# Shaping a minibinder against a ricin B lectin domain

The target is a ricin B lectin domain-containing protein from *Rhodocollybia butyracea*, possibly a single domain of it.

Target sequence: MSLQSGRNYRIVNLANGHRLGDLHNGRIYEKWKAVQYPGPYWTLQNTHTGKFLMISDVRNPAGKRVEVGHFQIGWKLAPRGGNYYMIALWTSVNRGPAVVLNAVNISQNSTVELVNGSYNQVWEFQPA

Starting minibinder, 64 residues: MSENARKFERIGRQLLDSGGDPEAALRDFEALAMAQPPTDEMFAIYLELRNRFLEKIERAAREQ

In silico complex, binder last:
């Protein structure tokens, strides 16, 4: 199954079931609109808060916490079979391995990390 | 200048100052720019930084 631009998804970590969410007024909103643009790159926008999944510094990005905000960046969504993807930072200027969204634990914020083969770097895009 | 324009400029300069292939860096910058709203403010930043990328590419080509 391939992602469809403009469709909403819940984004769920394969290793631990962590659901990407944005906290607003004491609630966590877990639906993300995925919109494709040339590259292809994808924006991921929380459907309730309007905030995008983003990072604000691309120098030495490994270990940096992902953010939500109104600044738009694109992500590369790399297929891992079925509806599973890695969510890679869009940049290609660093000559090292790709930097991907990585779950820290089942209840905490995610970071971007160098690809390491772990299931905590694999995310299920569940139509929502 | 808006906060998003400051972020656009900051990340764009980080890409410009990267040590990698300047043509690849320009492609990353173009991808970032395509994600931004088409405001006059964003376009001005885009044009300035794009020119700096092109100058860097030209310099690299002359030094080969």
């Amino acid at each position: 199954m391939s992602l469809q631009s403009g469709r909403n998804y819940r984004i769920v970590n394969l290793a631990n079931g962590h659901r990407l969410g944005d906290l607003h007024n004491g609630r966590i909103y877990e639906k993300w609109k995925a919109v494709q643009y040339p590259g292809p790159y994808w924006t991921l926008q929380n459907t309730h808060t309007g905030k995008f999944l983003m990072i604000s510094d691309v120098r030495n990005p490994a270990g940096k916490r992902v953010e939500v905000g109104h600044f738009q960046i694109g992500w590369k969504l790399a297929p891992r079979g079925g509806n599973y993807y890695m969510i890679a930072l869009w940049t290609s200027v660093n000559r090292g391995p790709a930097v991907v969204l990585n779950a820290v634990n089942i209840s905490q914020n995610s970071t971007v990390e160098l690809v390491n083969g772990s299931y905590n770097q694999v995310w299920e895009f569940q139509p929502a | 200048m808006s906060e998003n324009a400051r972020k656009f400029e900051r990340i764009g300069r980080q890409l410009l100052d990267s040590g990698g292939d300047p043509e690849a860096a320009l492609r990353d910058f173009e991808a970032l720019a395509m994600a931004q709203p088409p405001t006059d403010e964003m376009f001005a930043i885009y044009l300035e930084l794009r020119n700096r990328f092109l100058e860097k590419i030209e310099r690299a080509a002359r030094e080969q």

The site consists mostly of target loops, with aromatic and aliphatic side chains among polar groups. Binder helix 1 runs along target S56 to R59 and F71, with I11 against target S56, V58, F71 and W90. Helix 2 places L32 against target F71, I73 and W90, then extends toward target Y37 and P38.

All structures and outcomes here are computational predictions, untested by experiment. Substitutions are always in the binder, and each variant is compared with the parent sequence, the best design up to that point.

## The aromatic center and its borders

Variant 1 combines L15M, G20I and L32M, and scores far below the parent. The original L15 touches target V58 and V93, while L32 occupies the aromatic center. Methionine is hydrophobic too, but may fit less well than branched leucine, and replacing G20 may strain a loop. No reliable complex is predicted, so these possibilities stay open.

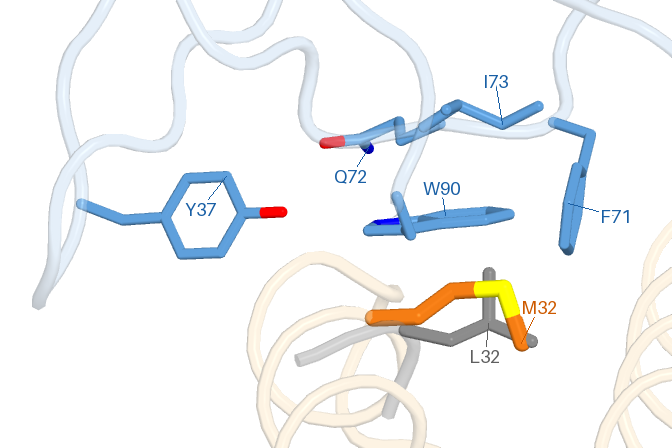
L32M near target F71, I73 and W90, with the old side chain gray, the new one orange and target residues blue. Throughout, dashed lines are the polar contacts of just the one model drawn; the description keeps to bonds found in a majority of the models.

Variant 2, with N4Q, K7Q, L32W and Q36D, gives a large predicted loss. All four original residues touch target F71, and N4 and Q36 also hydrogen-bond to the neighboring target backbone. The new arrangement is uncertain, but tryptophan may crowd a space that accommodates leucine.

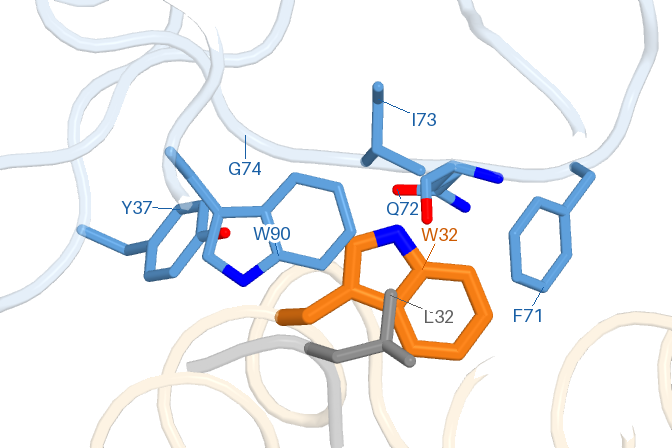
L32W, overlaid on the parent pose, among target F71, I73 and W90.

In variant 3, K7R, Q14R, D28R and L32K are predicted to weaken binding greatly. The parent's D28 hydrogen-bonds to target S92 and the backbone of V93, a role poorly suited to arginine. Lysine at 32 would also bring charge into hydrophobic surroundings. Either could explain the lack of a dependable binding position.

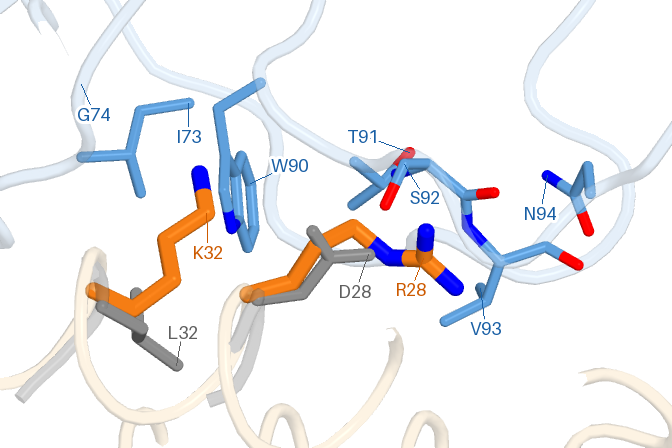
D28R and L32K, overlaid on the parent pose, near target I73, W90 and S92.

Variant 4 carries R10L, S18F, G20E and A24S, and predicted affinity decreases sharply. Leucine cannot reproduce the hydrogen bond from R10 to the backbone of target S56. The other substitutions enlarge small residues near target V93 and might crowd it, although their contacts are unresolved.

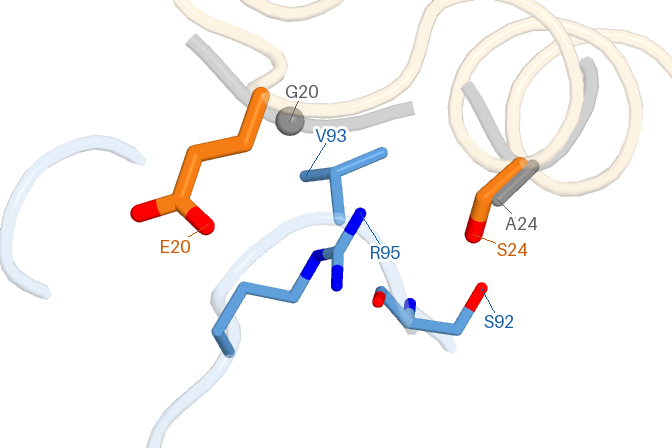
A24S and G20E, overlaid on the parent pose, beside target S92, V93 and R95.

## The end of helix 2 and the target loops

Variant 5 introduces R10K, A31H and A35L, and scores above the parent. L35 keeps alanine's contacts with target Y37 and Q72 and also reaches T43 and I73, suggesting that it fills spare room. K10 retains the hydrogen bond to target S56 and adds a salt bridge with target D57. H31 still rests on target Y41, although the backbone hydrogen bond to target Y37 disappears, as does the packing of L15 on target V93. No substitution can be credited alone, and all three enter the parent sequence.

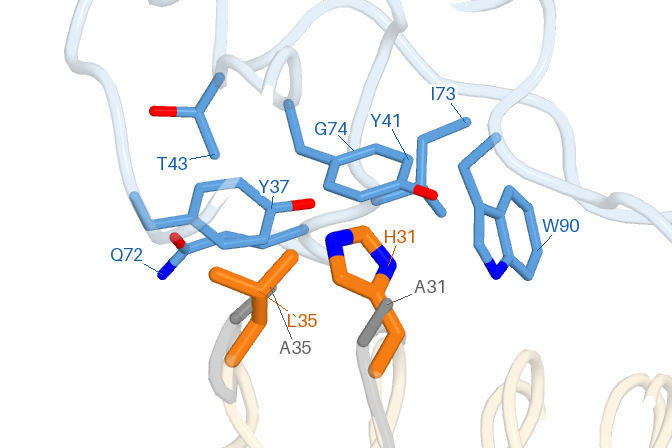
A35L and A31H with target Y37, Y41, T43, Q72 and I73.

Variant 6 makes Q14K, D28E, M34E and L35M, for a large predicted loss. In the parent, Q14 hydrogen-bonds to target D57 and V58, and M34 lies against target Y37 and P38. Glutamate may be too polar at 34 and too long at 28, but there is no trustworthy complex to confirm either.

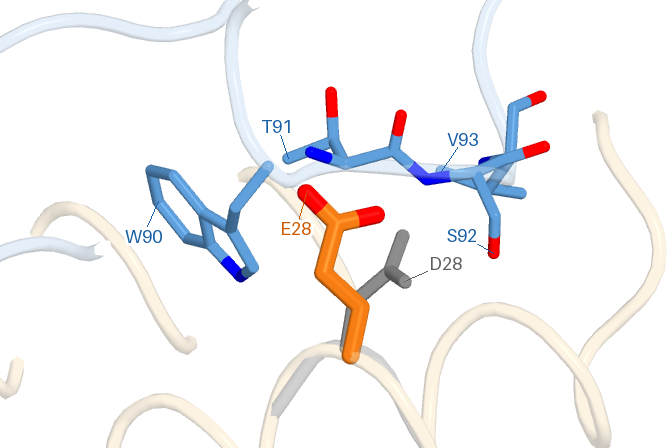
D28E, overlaid on the parent pose, beside target W90 to V93.

With K7P, A24T and L32Q, variant 7 scores far below the parent. The original K7 contacts target M54, S56 and F71, and proline there could distort helix 1. Glutamine would meanwhile place a polar amide in the aromatic center. The binder's placement becomes uncertain.

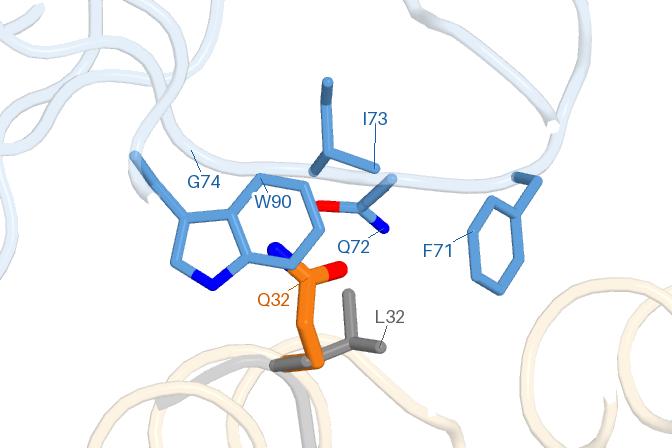
L32Q, overlaid on the parent pose, near target F71, I73 and W90.

## Helix 1 and its neighbors

Variant 8 combines N4L, F8R, Q14Y and A24N, and is predicted to bind much more weakly. N4 and F8 ordinarily lean on target F71. No clear docking emerges, but arginine probably replaces the F8 ring poorly, and tyrosine is unlikely to match the hydrogen-bond geometry of Q14.

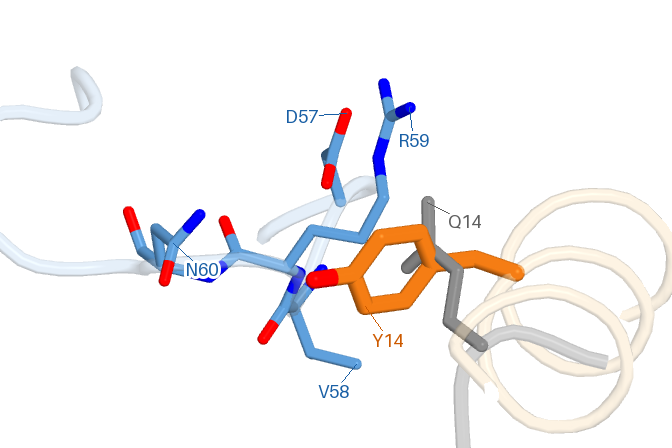
Q14Y, overlaid on the parent pose, alongside target D57, V58 and R59.

For variant 9, containing F8H, I11M, D28Y and Q36A, predicted affinity decreases steeply. Three of the replaced residues surround target F71, and alanine cannot supply the side-chain hydrogen bond from Q36 to target Q72. Tyrosine at 28 may also be too bulky beside target S92. The new contacts cannot be assigned.

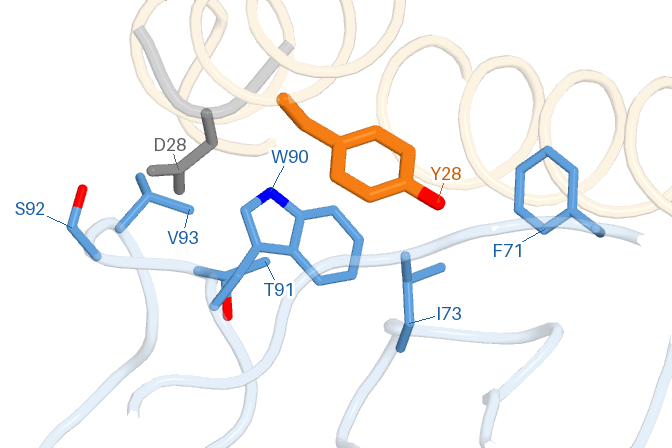
D28Y, overlaid on the parent pose, near target W90, T91 and S92.

Variant 10 carries K7L, K10R, L15I and R27E, and gives a large predicted gain. L7 offers a nonpolar side chain to target S56 and F71 while losing contact with M54, and I15 settles against target T91. R10 keeps the hydrogen bond to target S56 but gives up the D57 salt bridge. E27 only grazes target N94.

Unchanged residues also find a new partner. D28 leaves target S92 for a salt bridge with target R95, which now hydrogen-bonds to binder S18 and touches binder A24. Replacing a positive charge with a negative one at 27 may help accommodate this arginine, although that effect is not isolated. All four substitutions pass into the parent sequence.

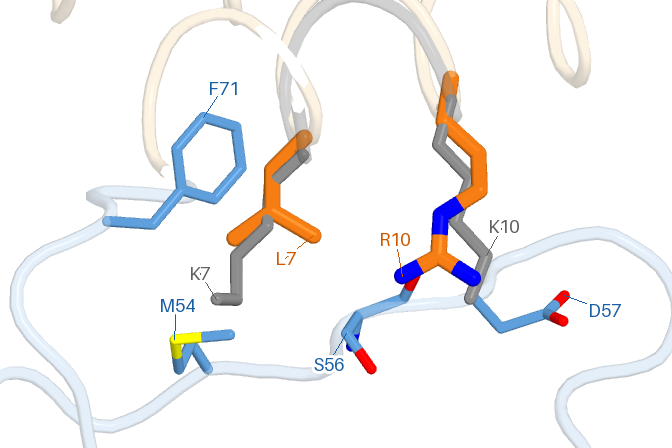
K7L and K10R with target M54, S56, D57 and F71.

## The hydrophobic face of helix 2

In variant 11, I11K, H31V and L35G produce a large predicted loss. Lysine would put charge where I11 meets target V58, F71 and W90. Glycine removes the side chain reaching target T43 and I73 and may loosen the helix. Both are plausible reasons why the binder has no well-defined placement.

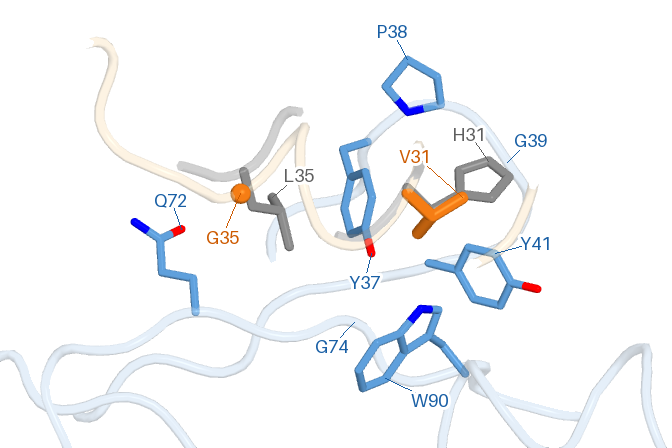
L35G and H31V, overlaid on the parent pose, near target Y37, Y41 and Q72.

Variant 12, with S18N, L32K, M34F and Q36I, scores far below the parent. Lysine again replaces the central leucine, while isoleucine lacks the amide that bonds to the backbone of target Q72. The link from S18 to target R95 may suffer too, though the modelled complex is too uncertain to tell.

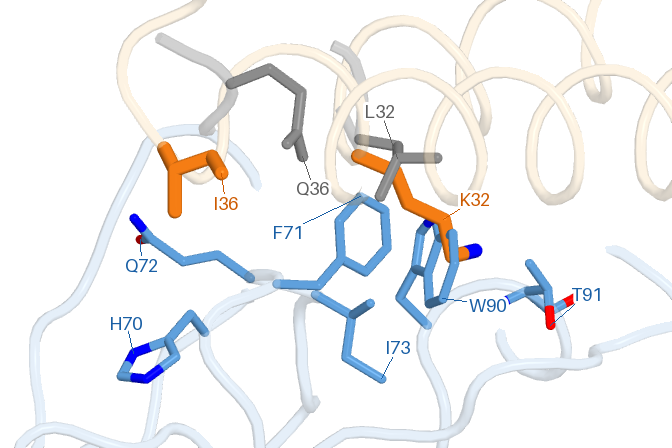
L32K and Q36I, overlaid on the parent pose, beside target F71, Q72 and W90.

## Polar contacts and the rim

Variant 13 introduces N4L, Q14S, A25W and D28N, which are predicted to weaken binding severely. Serine is probably too short for the contacts of Q14 with target D57 to R59. Near target R95, asparagine removes a complementary charge and tryptophan may obstruct the close approach that A25 allows. No reliable arrangement results.

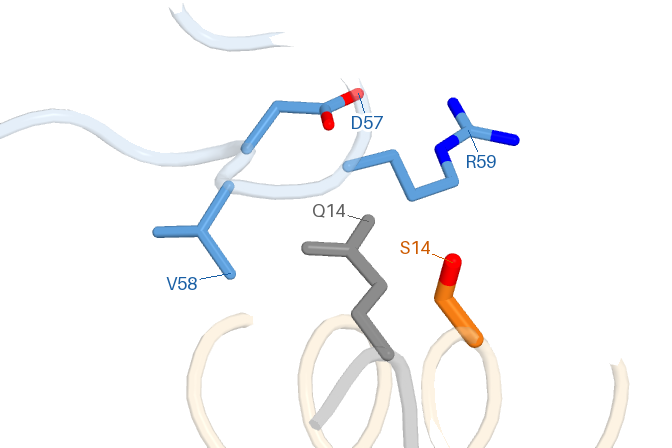
Q14S, overlaid on the parent pose, with target D57, V58 and R59.

Variant 14 combines R10K, D28Q and M34F, and scores below the parent. Q28 keeps its backbone hydrogen bond to target W90 and touches T91, but the salt bridge with target R95 is gone, along with that arginine's contacts to binder S18 and A24. F34 meets target Y37 and P38 as methionine does, and K10 regains the bridge to target D57. Losing the R95 network is thus the likeliest cause, though not an isolated one.

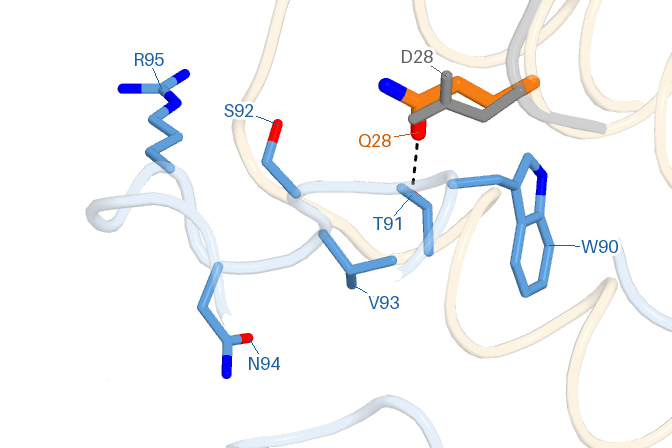
D28Q with target W90, T91 and R95.

With D21Y, D28E and L32R, variant 15 shows a large decrease in predicted affinity. Glutamate preserves the charge facing target R95 but changes its reach, and D21 is only marginally in contact. Arginine among target F71, I73 and W90 seems the stronger suspect, although its position is unresolved.

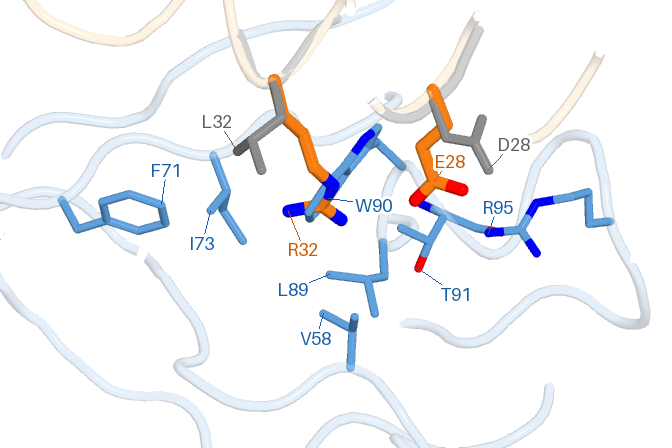
L32R and D28E, overlaid on the parent pose, near target F71, W90 and R95.

Variant 16 makes L7E, I15L, H31A and R52E, and scores far below the parent. It puts charge beside target F71 and alters side chains touching target T91 and Y41. However, L15 and A31 both occur in the docked starting design, and binder R52 has no steady target contact. The contacts alone do not explain why this variant lacks a dependable pose.

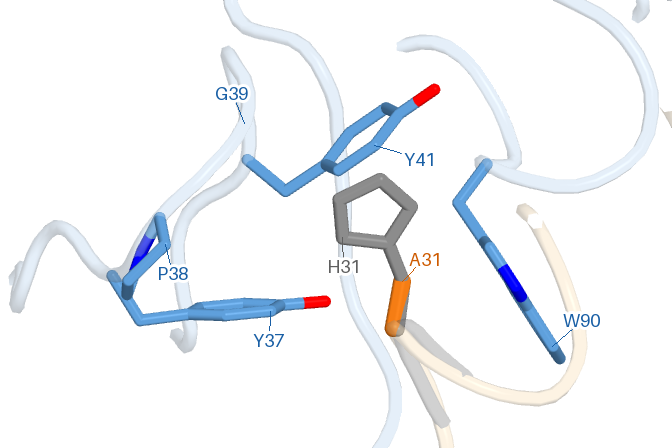
H31A, overlaid on the parent pose, beside target Y37, Y41 and W90.

## The whole interface

The best design is variant 10, which scores far above the start. It carries K7L, L15I, R27E, A31H and A35L, with position 10 restored to arginine, and its interface is confidently predicted.

Final sequence: MSENARLFERIGRQILDSGGDPEAALEDFEHLAMLQPPTDEMFAIYLELRNRFLEKIERAAREQ

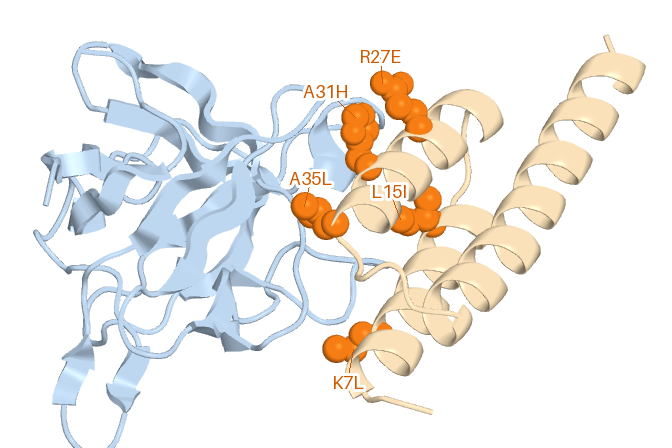
The final complex, with the target pale blue, the binder pale orange and side chains that differ from the start as orange spheres.

The predictions favor a hydrophobic center, with binder L7, F8, I11 and L32 around target F71, and I11 and L32 also meeting target W90. Leucine at 35 extends this surface toward target Y37, T43 and I73, supported by H31 and M34, while I15 covers target T91.

Around that center, they favor hydrogen-bonding side chains at R10, Q14 and Q36, and an aspartate at 28 paired with target R95, with small residues nearby at 18, 24 and 25. They disfavor charge in the center, proline or glycine at helical contacts, and bulk beside target R95. Every variant replacing L32 or D28 scores below its parent, even with similar side chains, but these substitutions always come with others, so each positional preference remains an inference.